The binder covers a patch of mixed character on a nuclear transport factor 2 family protein from Nocardiopsaceae: an exposed strand, one face of a helix, and neighbouring loops and strands bearing charged and aromatic side chains. The binder is a 93-residue minibinder that presents strands and a loop to this surface. All structures and binding outcomes here are computed, not measured.

Target sequence: MTVEKEAGPRLDVDTLRHAVEDRDSEAMLSLFTEDAEYELINRNAPPGSPHALHGREEIGAAVRDVFSRDMTHELVSVVIEEDHAAYEELCTYPDGSRVLAIAMLDLTDGRIASCRTIEAWDE

Starting binder: MRLVKKVDLGDLVLLLYKNGDRVAFSFYRKNTAKEEFAIGPMTEKIKRLQKKIIKKAEKEYKKKGKLSKKTEKEILNLLKELKKEAKEENKKR

This is the structural model for those sequences.
């Protein structure tokens, strides 16, 4: 008997775009597994001392804070594979200053189990 | 690290994160891409400084509706001191 395996669920890009561009924290959190790992690296949190968040509660607090800031979010590009994804996000403040982020994702059943984000900031 | 306190100071925000004996601070402006971040050990010095500075900032904001530049600089100095403690911790390894 042959077990046929279809391509597993992929990251839900429509929900990601909505969550990012409409700053919908609950939609964003729905994309993560309950025990997801998140790591932020930028000039203030270098690879040797990253800002790490563990699980949906810690990630949720961070997402809600970021989505509360007075900036717009654009999902610039997305690359999707079955077990991995990457996306590019551009955030722009009213004065035109920007944050550009690249997130590398490991997926479990189409949901984010691990996320590493690298940011570059205008200031 | 778990977010344990958000101090809303008008156009400025100070976030406090903790995990065990480590602490992190984020100090940012709501309407421009300016944020300072520091992570390091919650030493007795840092514990005293953050307690004093947060209380002062909250009281000042409640009274005046904004943070003075002096108090803003004191918060930035707290982050600088935490970075110094983190560097000292790394030297002992």
């Amino acid at each position: 008997m042959t077990v046929e395996k279809e391509a597993g669920p992929r990251l839900d890009v429509d929900t990601l775009r909505h969550a990012v561009e409409d700053r919908d924290s609950e939609a964003m959190l729905s994309l993560f597994t309950e025990d997801a790992e998140y790591e932020l690296i930028n000039r203030n949190a270098p690879p040797g001392s990253p800002h790490a968040l563990h699980g949906r509660e810690e990630i949720g607090a961070a997402v809600r804070d970021v989505f509360s800031r007075d900036m717009t979010h654009e999902l610039v590009s997305v690359v999707i594979e079955e077990d991995h994804a990457a996306y590019e996000e551009l955030c722009t403040y009213p004065d035109g200053s920007r944050v550009l982020a690249i997130a590398m994702l490991d997926l479990t059943d189409g949901r984010i189990a691990s996320c590493r984000t690298i940011e570059a900031w205008d200031e | 690290m778990r977010l344990v306190k958000k101090v809303d100071l008008g156009d400025l925000v100070l976030l406090l994160y903790k995990n065990g004996d480590r602490v992190a601070f984020s100090f940012y402006r709501k309407n421009t891409a300016k944020e300072e971040f520091a992570i390091g050990p919650m030493t007795e010095k840092i514990k005293r400084l953050q307690k004093k500075i947060i209380k002062k900032a909250e009281k000042e904001y409640k009274k005046k509706g904004k943070l003075s530049k002096k108090t803003e600089k004191e918060i930035l100095n707290l982050l600088k001191e935490l970075k110094k403690e983190a560097k000292e911790e790394n030297k002992k390894r």

At the start, the binder's first strand pairs with the target's A52 and runs past E58, A61 and D65, while its loop around position 33 reaches the target's Y93 and W121. Each mutant is built from, and compared with, the best design so far, called the reference.

## Positions 3 and 83

Are L to H at position 3 and K to M at position 83 harmful or helpful? Very harmful, the prediction says. The binder's L3, in the first strand, rests against the target's A61, whereas histidine hydrogen-bonds to the target's E57. The binder's M1 and R2 also lose their hold on the target's A52 and E58, so the new bond seems to come at the cost of the strand's seating. Position 83, in the second helix, only gives up a faint touch on the target's N44.

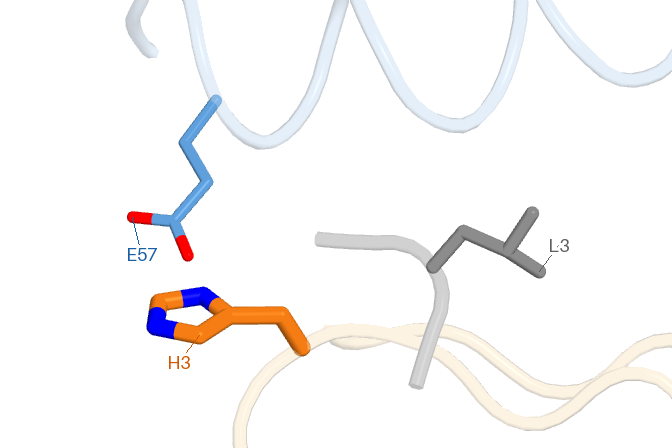
L to H at position 3 near the target's E57, with the old binder laid onto the new pose; in the close-ups, old side chains are gray, new ones orange and target residues blue. Throughout, dashed lines are the polar contacts of just the one model drawn; a bond that most other predictions lack is treated as absent in the text.

## Positions 6 and 36

Should we prioritize a mutant with K to D at position 6 and E to R at position 36? No; predicted binding falls steeply, and no reliable complex emerges. The binder's K6 forms a salt bridge with the target's D65, which aspartate would probably repel. The binder's E36, in the fourth strand, grazes the target's R43 and N44, so arginine there could bring like charges together too.

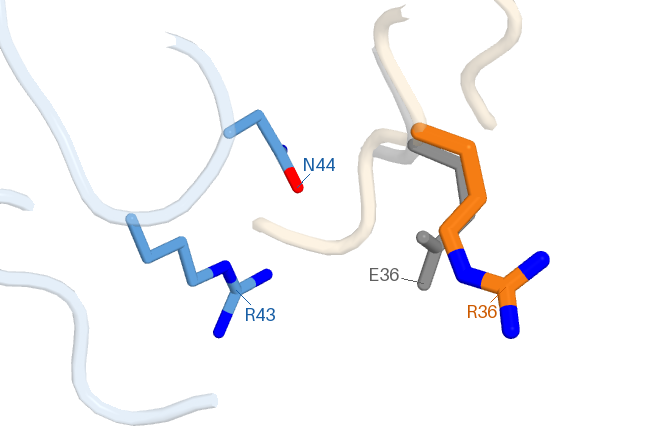
E to R at position 36, beside the target's R43 and N44.

## Positions 2 and 37

What do R to E at position 2 and F to L at position 37 do to affinity? Predicted affinity decreases. The binder's R2 lies against the target's E58, and glutamate puts a negative charge close to the target's E57. In the fourth strand, leucine keeps the phenylalanine's contacts with the target's N44 and H51 but loses A45. Repulsion and reduced coverage may both contribute.

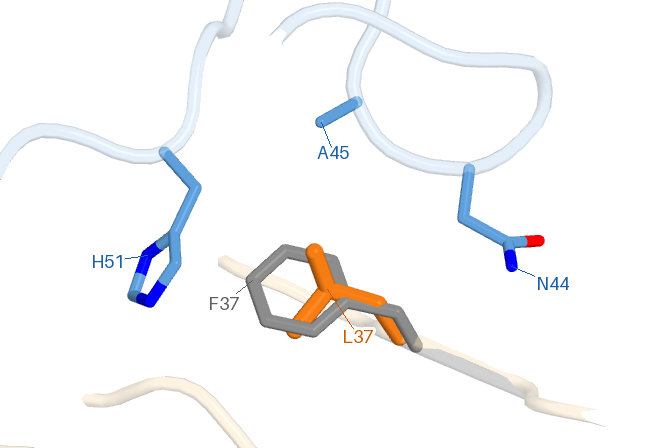
F to L at position 37, with the target's N44, A45 and H51.

## Positions 6 and 32

Would K to I at position 6 and T to K at position 32 tighten or loosen the grip? Tighten it, by prediction, and this mutant becomes the reference. Isoleucine trades the salt bridge for packing against the target's A61 and D65, plausibly a good use of a branched, nonpolar side chain on a helix face. In the loop, the binder's T32 hydrogen-bonds to the target's D95 and S97, while lysine only brushes Y93 and D95.

The pose also shifts. The binder's M1 gains a backbone bond to the target's P50 while losing one to E58, and its L3 leaves the target's A61. Its R2 now lies along the target's H54 and forms a salt bridge with E58. The gain may come from this reseating, and neither mutation can claim it alone.

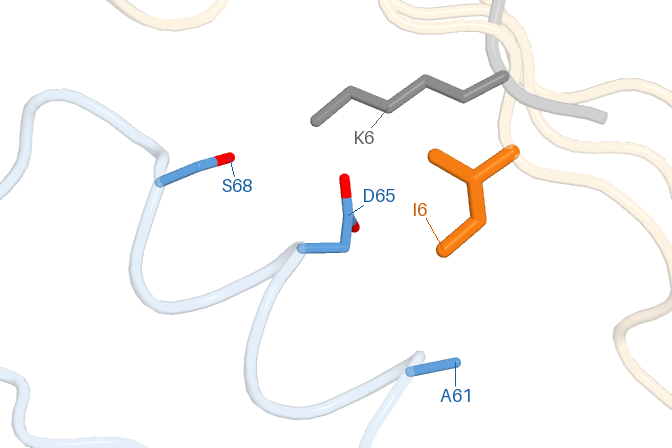
K to I at position 6, with the target's A61, D65 and S68.

## Positions 1 and 37

After M to Q at position 1 and F to L at position 37, how does the binder compare with the reference? It is predicted to bind far worse, with no trustworthy placement. The binder's M1 bonds to the target's P50 and A52 through its backbone, which glutamine could also do. The binder's F37 sits against the target's N44. Leucine there has now appeared in two losing mutants, making it a suspect.

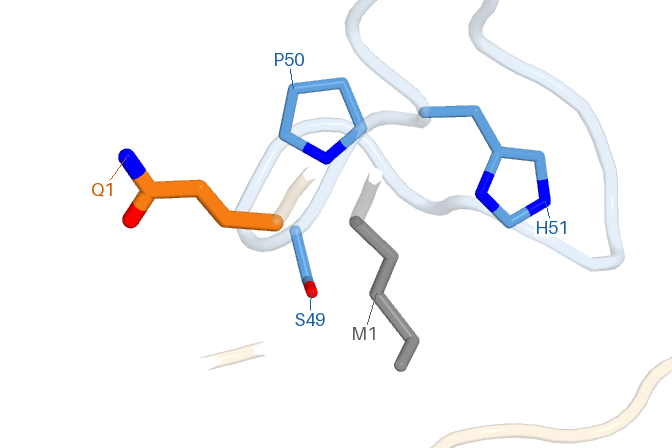
M to Q at position 1, beside the target's S49, P50 and H51.

## Positions 1 and 31

Does a mutant with M to Q at position 1 and N to G at position 31 gain or lose affinity? It loses much of its predicted affinity, and its position becomes uncertain. The binder's N31 leans on the target's D70. Glycine removes that side chain and may make the loop too flexible, though the change at the strand-pairing M1 prevents us from assigning blame.

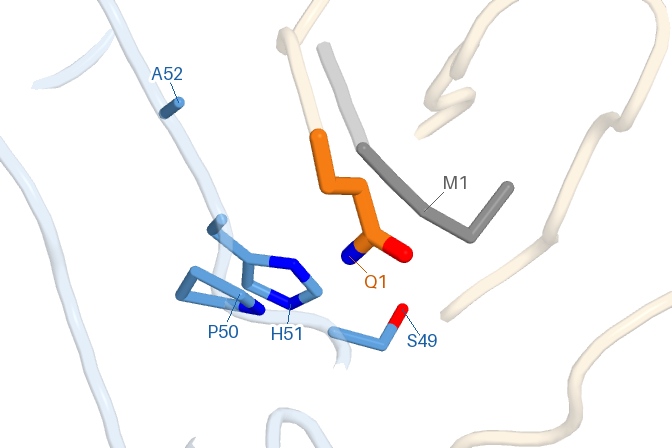
M to Q at position 1, laid onto the earlier design's pose, with the target's S49, P50, H51 and A52.

## Positions 28 and 37

Do Y to R at position 28 and F to L at position 37 help or harm? They appear to harm predicted binding badly, leaving no dependable pose. The binder's Y28, in the third strand, hydrogen-bonds to the target's D65 and R69 and lies against R69. Arginine would set a positive charge beside that target arginine, while leucine again removes the ring next to the target's N44.

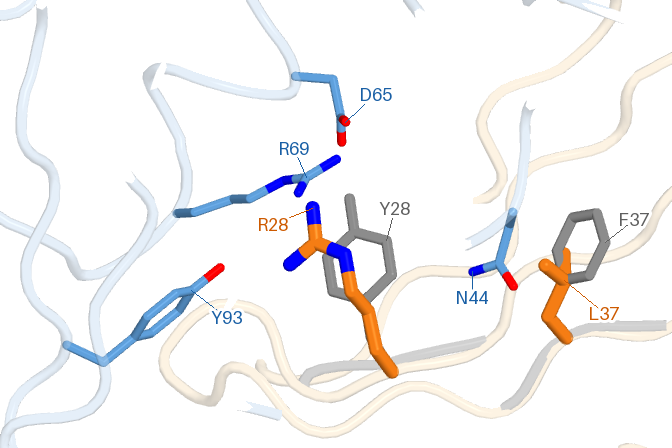
Y to R at position 28 and F to L at position 37, laid onto the earlier design's pose, with the target's N44, D65, R69 and Y93.

## Positions 2 and 31

Does a mutant with R to H at position 2 and N to I at position 31 deserve priority? No; computed binding drops sharply, and the complex is left unresolved. Histidine is shorter than arginine and mostly neutral, so it probably cannot keep the salt bridge to the target's E58. Isoleucine, meanwhile, replaces a polar side chain beside the target's charged D70.

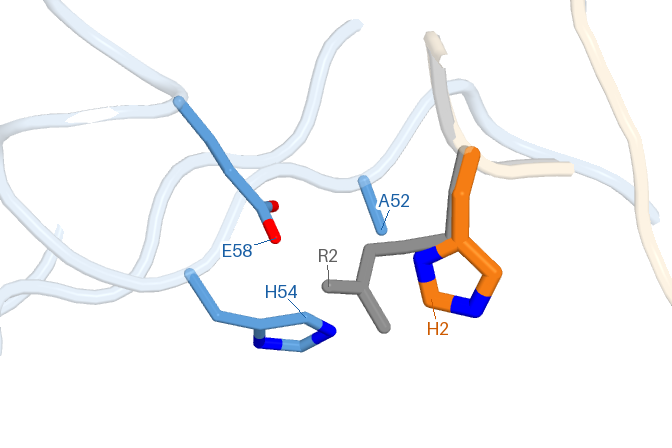
R to H at position 2, laid onto the earlier design's pose, with the target's A52, H54 and E58.

## Positions 6 and 37

How is affinity affected by I to H at position 6 and F to Y at position 37? Modelled affinity goes down. Histidine only skims the target's D65, giving up the isoleucine's packing there and on A61. Tyrosine stays against the target's N44 and adds a hydrogen bond to H51. But the binder's M1 loses the target's P50, and its R2 loses H54 and E58. Contacts gained elsewhere apparently cannot make up for the disturbed first strand.

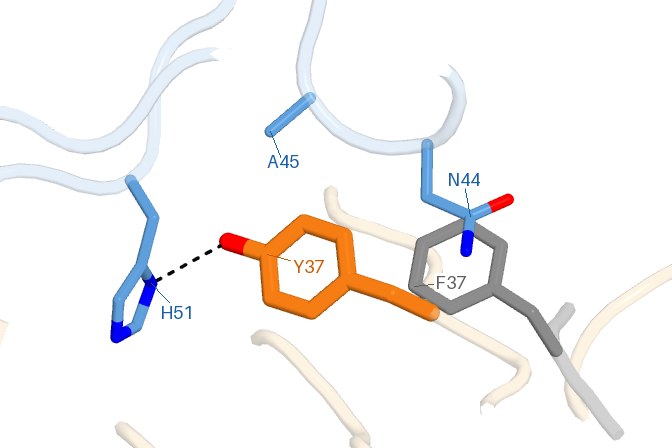
F to Y at position 37, with the target's N44, A45 and H51.

## Positions 28 and 87

Would Y to R at position 28 and K to E at position 87 strengthen or weaken the hold? Likely neither; predicted binding is about the same, and the reference stays. Arginine loses the tyrosine's hydrogen bonds but still lies against the target's R69, despite their like charges. New contacts may compensate, from the binder's M1 to the target's A45 and H51 and from its N19 to the target's S49. Position 87, in the second helix, makes no lasting contact either way. Since arginine at 28 is tolerated here, its earlier failure points more toward the accompanying leucine at 37.

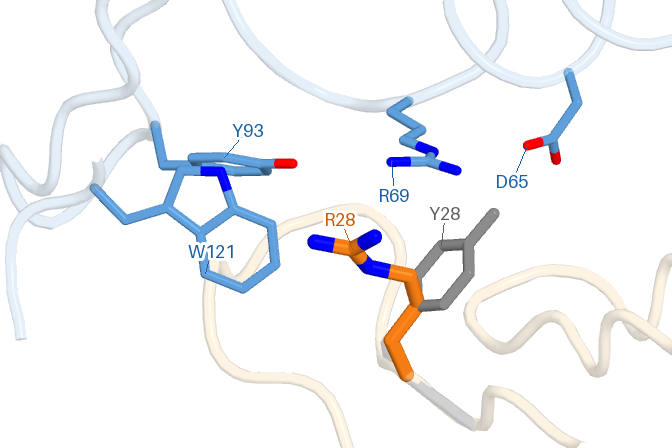
Y to R at position 28, among the target's D65, R69, Y93 and W121.

## Positions 32 and 34

With K to F at position 32 and K to Q at position 34, how does the binder measure up to the reference? Its predicted binding is much worse, and no convincing pose is found. These loop lysines touch the target only lightly, the binder's K32 at Y93 and D95 and its K34 at R43. Such slight contacts do not explain the loss, though removing positive charge near an acidic patch may matter.

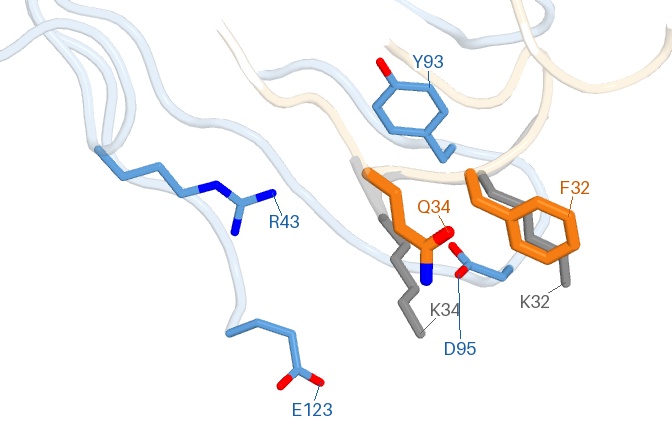
K to F at position 32 and K to Q at position 34, with the target's R43, Y93, D95 and E123.

## Positions 30 and 35

Is affinity gained or lost with K to Y at position 30 and E to Q at position 35? A great deal is lost in the prediction, which cannot place the binder reliably. The binder's E35 forms a salt bridge with the target's R43 and hydrogen-bonds to N44, and neutral glutamine cannot keep the charge pairing. The binder's K30 lies along the target's S68 and R69 and pairs its backbone with D70, a spot where a bulky ring may fit poorly.

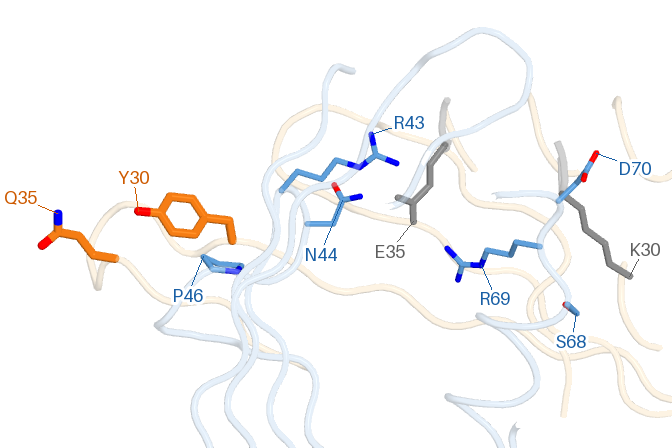
E to Q at position 35 and K to Y at position 30, laid onto the earlier design's pose, with the target's R43, N44, S68, R69 and D70.

## Positions 13 and 30

Are V to N at position 13 and K to E at position 30 helpful or harmful? Strongly harmful, as modelled, with no settled complex. The binder's V13, in the second strand, just reaches the target's D65, and asparagine generally suits a strand less well than valine. Glutamate at 30 puts an acid where lysine adjoins the target's D70, which may be unfavorable.

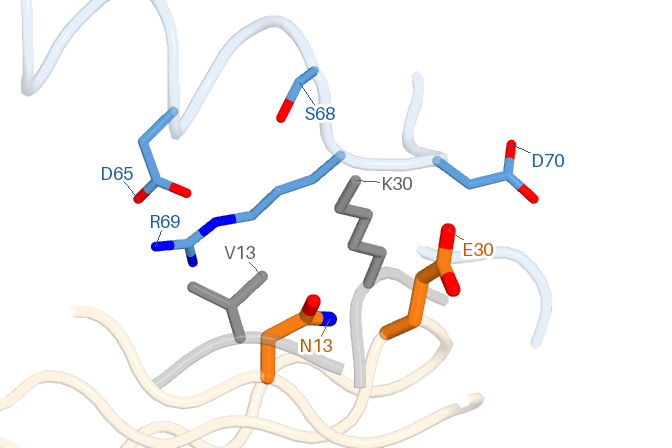
K to E at position 30 and V to N at position 13, with the target's D65, S68, R69 and D70.

## Positions 1 and 32

Should M to F at position 1 and K to I at position 32 move a binder up the queue? No; expected binding falls a long way, and the pose is in doubt. A rigid ring might crowd the backbone pairing of the binder's M1 with the target's P50 and A52. Position 32 again exchanges its charge for a nonpolar group near the target's D95. Neither explanation is tested alone.

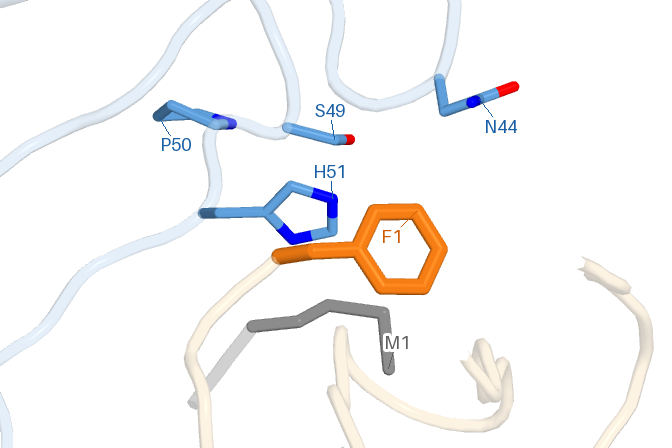
M to F at position 1, with the target's N44, S49, P50 and H51.

## Positions 31 and 59

What happens to affinity with N to G at position 31 and K to R at position 59? Predicted affinity decreases greatly, and no credible arrangement emerges. The binder's K59, in the first helix, has no persistent target contact, and arginine keeps its charge. Suspicion therefore falls on the glycine, which again takes away the side chain resting on the target's D70.

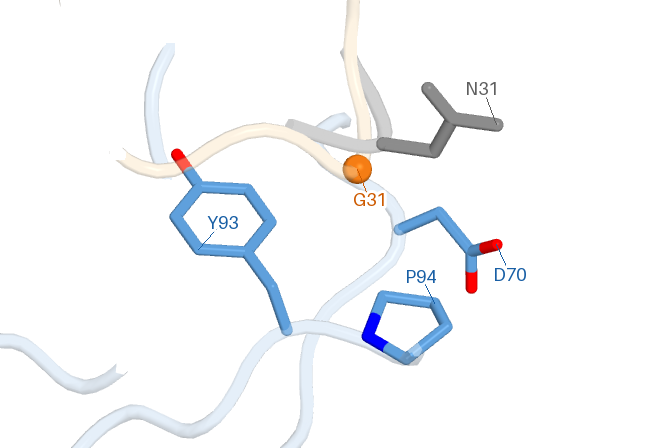
N to G at position 31, with the target's D70, Y93 and P94.

## Positions 28 and 32

Would Y to Q at position 28 and K to R at position 32 tighten or loosen the grip? They are predicted to tighten it, and this mutant becomes the reference. Glutamine keeps a hydrogen bond to the target's R69 and exchanges the one to D65 for one to Y93. Its neutral amide can both donate and accept, which seems to suit this site. Arginine at 32 stays in light contact with the target's Y93 and D95. The binder's V13 also settles against the target's R69, and its E35 against R43. The contacts suggest glutamine matters more, but the two mutations are not separated.

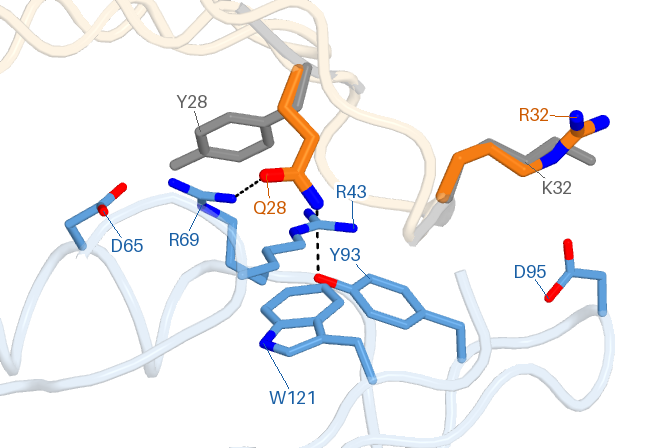
Y to Q at position 28 and K to R at position 32, with the target's R43, D65, R69, Y93, D95 and W121.

## Positions 1 and 28

Following M to Q at position 1 and Q to R at position 28, how does the binder compare with the reference? It is predicted to bind worse. Glutamine at 1 keeps the backbone pairing and adds hydrogen bonds to the target's N44, S49 and H51, so it does not always undo the pose. Arginine at 28 still bonds to the target's Y93 but sits near the positive R43 and R69, and the newly gained packing of the binder's V13 and E35 disappears. Arginine roughly matches tyrosine here, yet seems to fall short of glutamine.

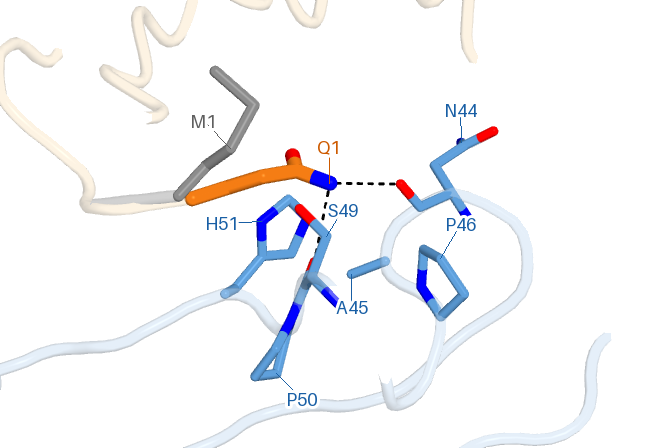
M to Q at position 1, with the target's N44, S49, P50 and H51.

## Positions 33 and 37

Does a mutant with A to P at position 33 and F to Y at position 37 gain or lose affinity? It loses heavily in the prediction, with no secure placement. The binder's A33 nestles against the target's Y93, W121 and E123, and its backbone hydrogen-bonds to R43. Proline restricts the backbone and may distort that fit. Tyrosine, next to the target's N44, features in an earlier loss too and may contribute.

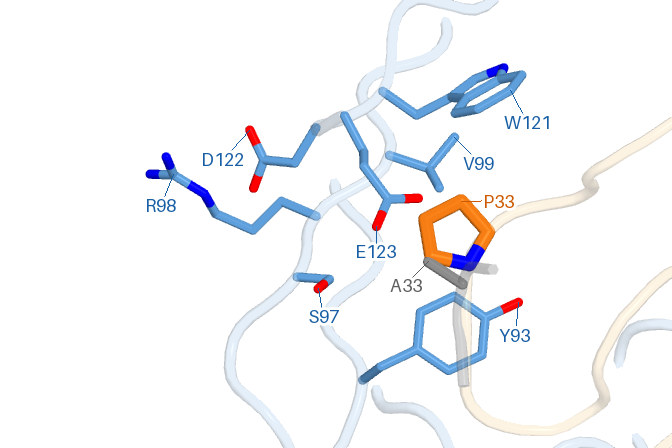
A to P at position 33, with the target's Y93, S97, W121 and E123.

## Positions 17 and 33

Do Y to D at position 17 and A to S at position 33 harm or help? They apparently do great harm to computed binding, leaving the pose undetermined. The binder's Y17, in the second strand, rests its ring on the target's H51, a contact that short, charged aspartate is unlikely to replace. Serine brings a hydroxyl against the target's Y93 and W121, where a plain methyl may sit better.

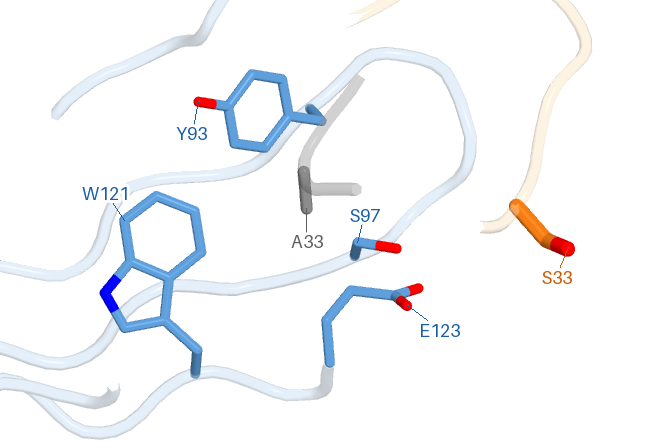
A to S at position 33, laid onto the earlier design's pose, with the target's Y93, S97, W121 and E123.

## The design and its target

The best design carries K to I at position 6, Y to Q at position 28 and T to R at position 32, reached by way of lysine. It is predicted to bind far better than the start, with a confidently modelled interface.

Final binder: MRLVKIVDLGDLVLLLYKNGDRVAFSFQRKNRAKEEFAIGPMTEKIKRLQKKIIKKAEKEYKKKGKLSKKTEKEILNLLKELKKEAKEENKKR

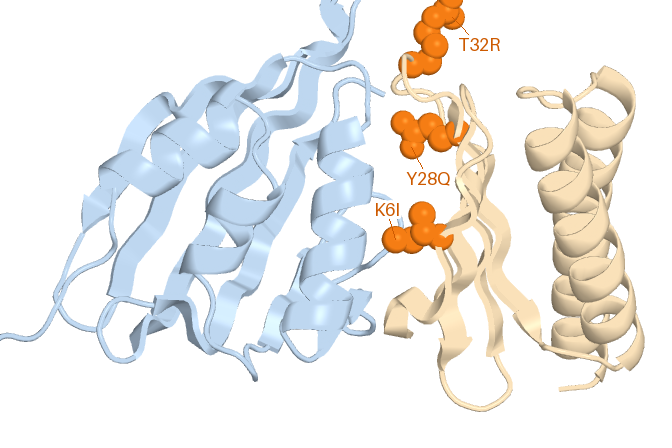
The whole final complex, with the target pale blue, the binder pale orange and the side chains that differ from the start as orange spheres.

Because the mutations come in pairs, preferences at single positions are inferences. The predictions favor a first strand whose M1 pairs with the target's P50 and A52, with arginine at 2 for the target's E58, leucine at 3 against L53, and isoleucine at 6 on A61 and D65. Around the target's R69 and Y93, they favor valine at 13 and a neutral hydrogen-bonding glutamine at 28.

In the binder's loop, they favor lysine at 30 and asparagine at 31 by the target's D70, a positive side chain at 32, a small alanine at 33 against the target's Y93 and W121, and glutamate at 35 for its R43. Aromatic rings complete the interface, with the binder's Y17 on the target's H51 and its F37 on N44.

The predictions argue against acids at binder positions 2, 6 and 30, glycine at 31, nonpolar groups at 32, proline or serine at 33, and leucine at 37. They also disfavor mutants that gain a hydrogen bond while unseating the first strand.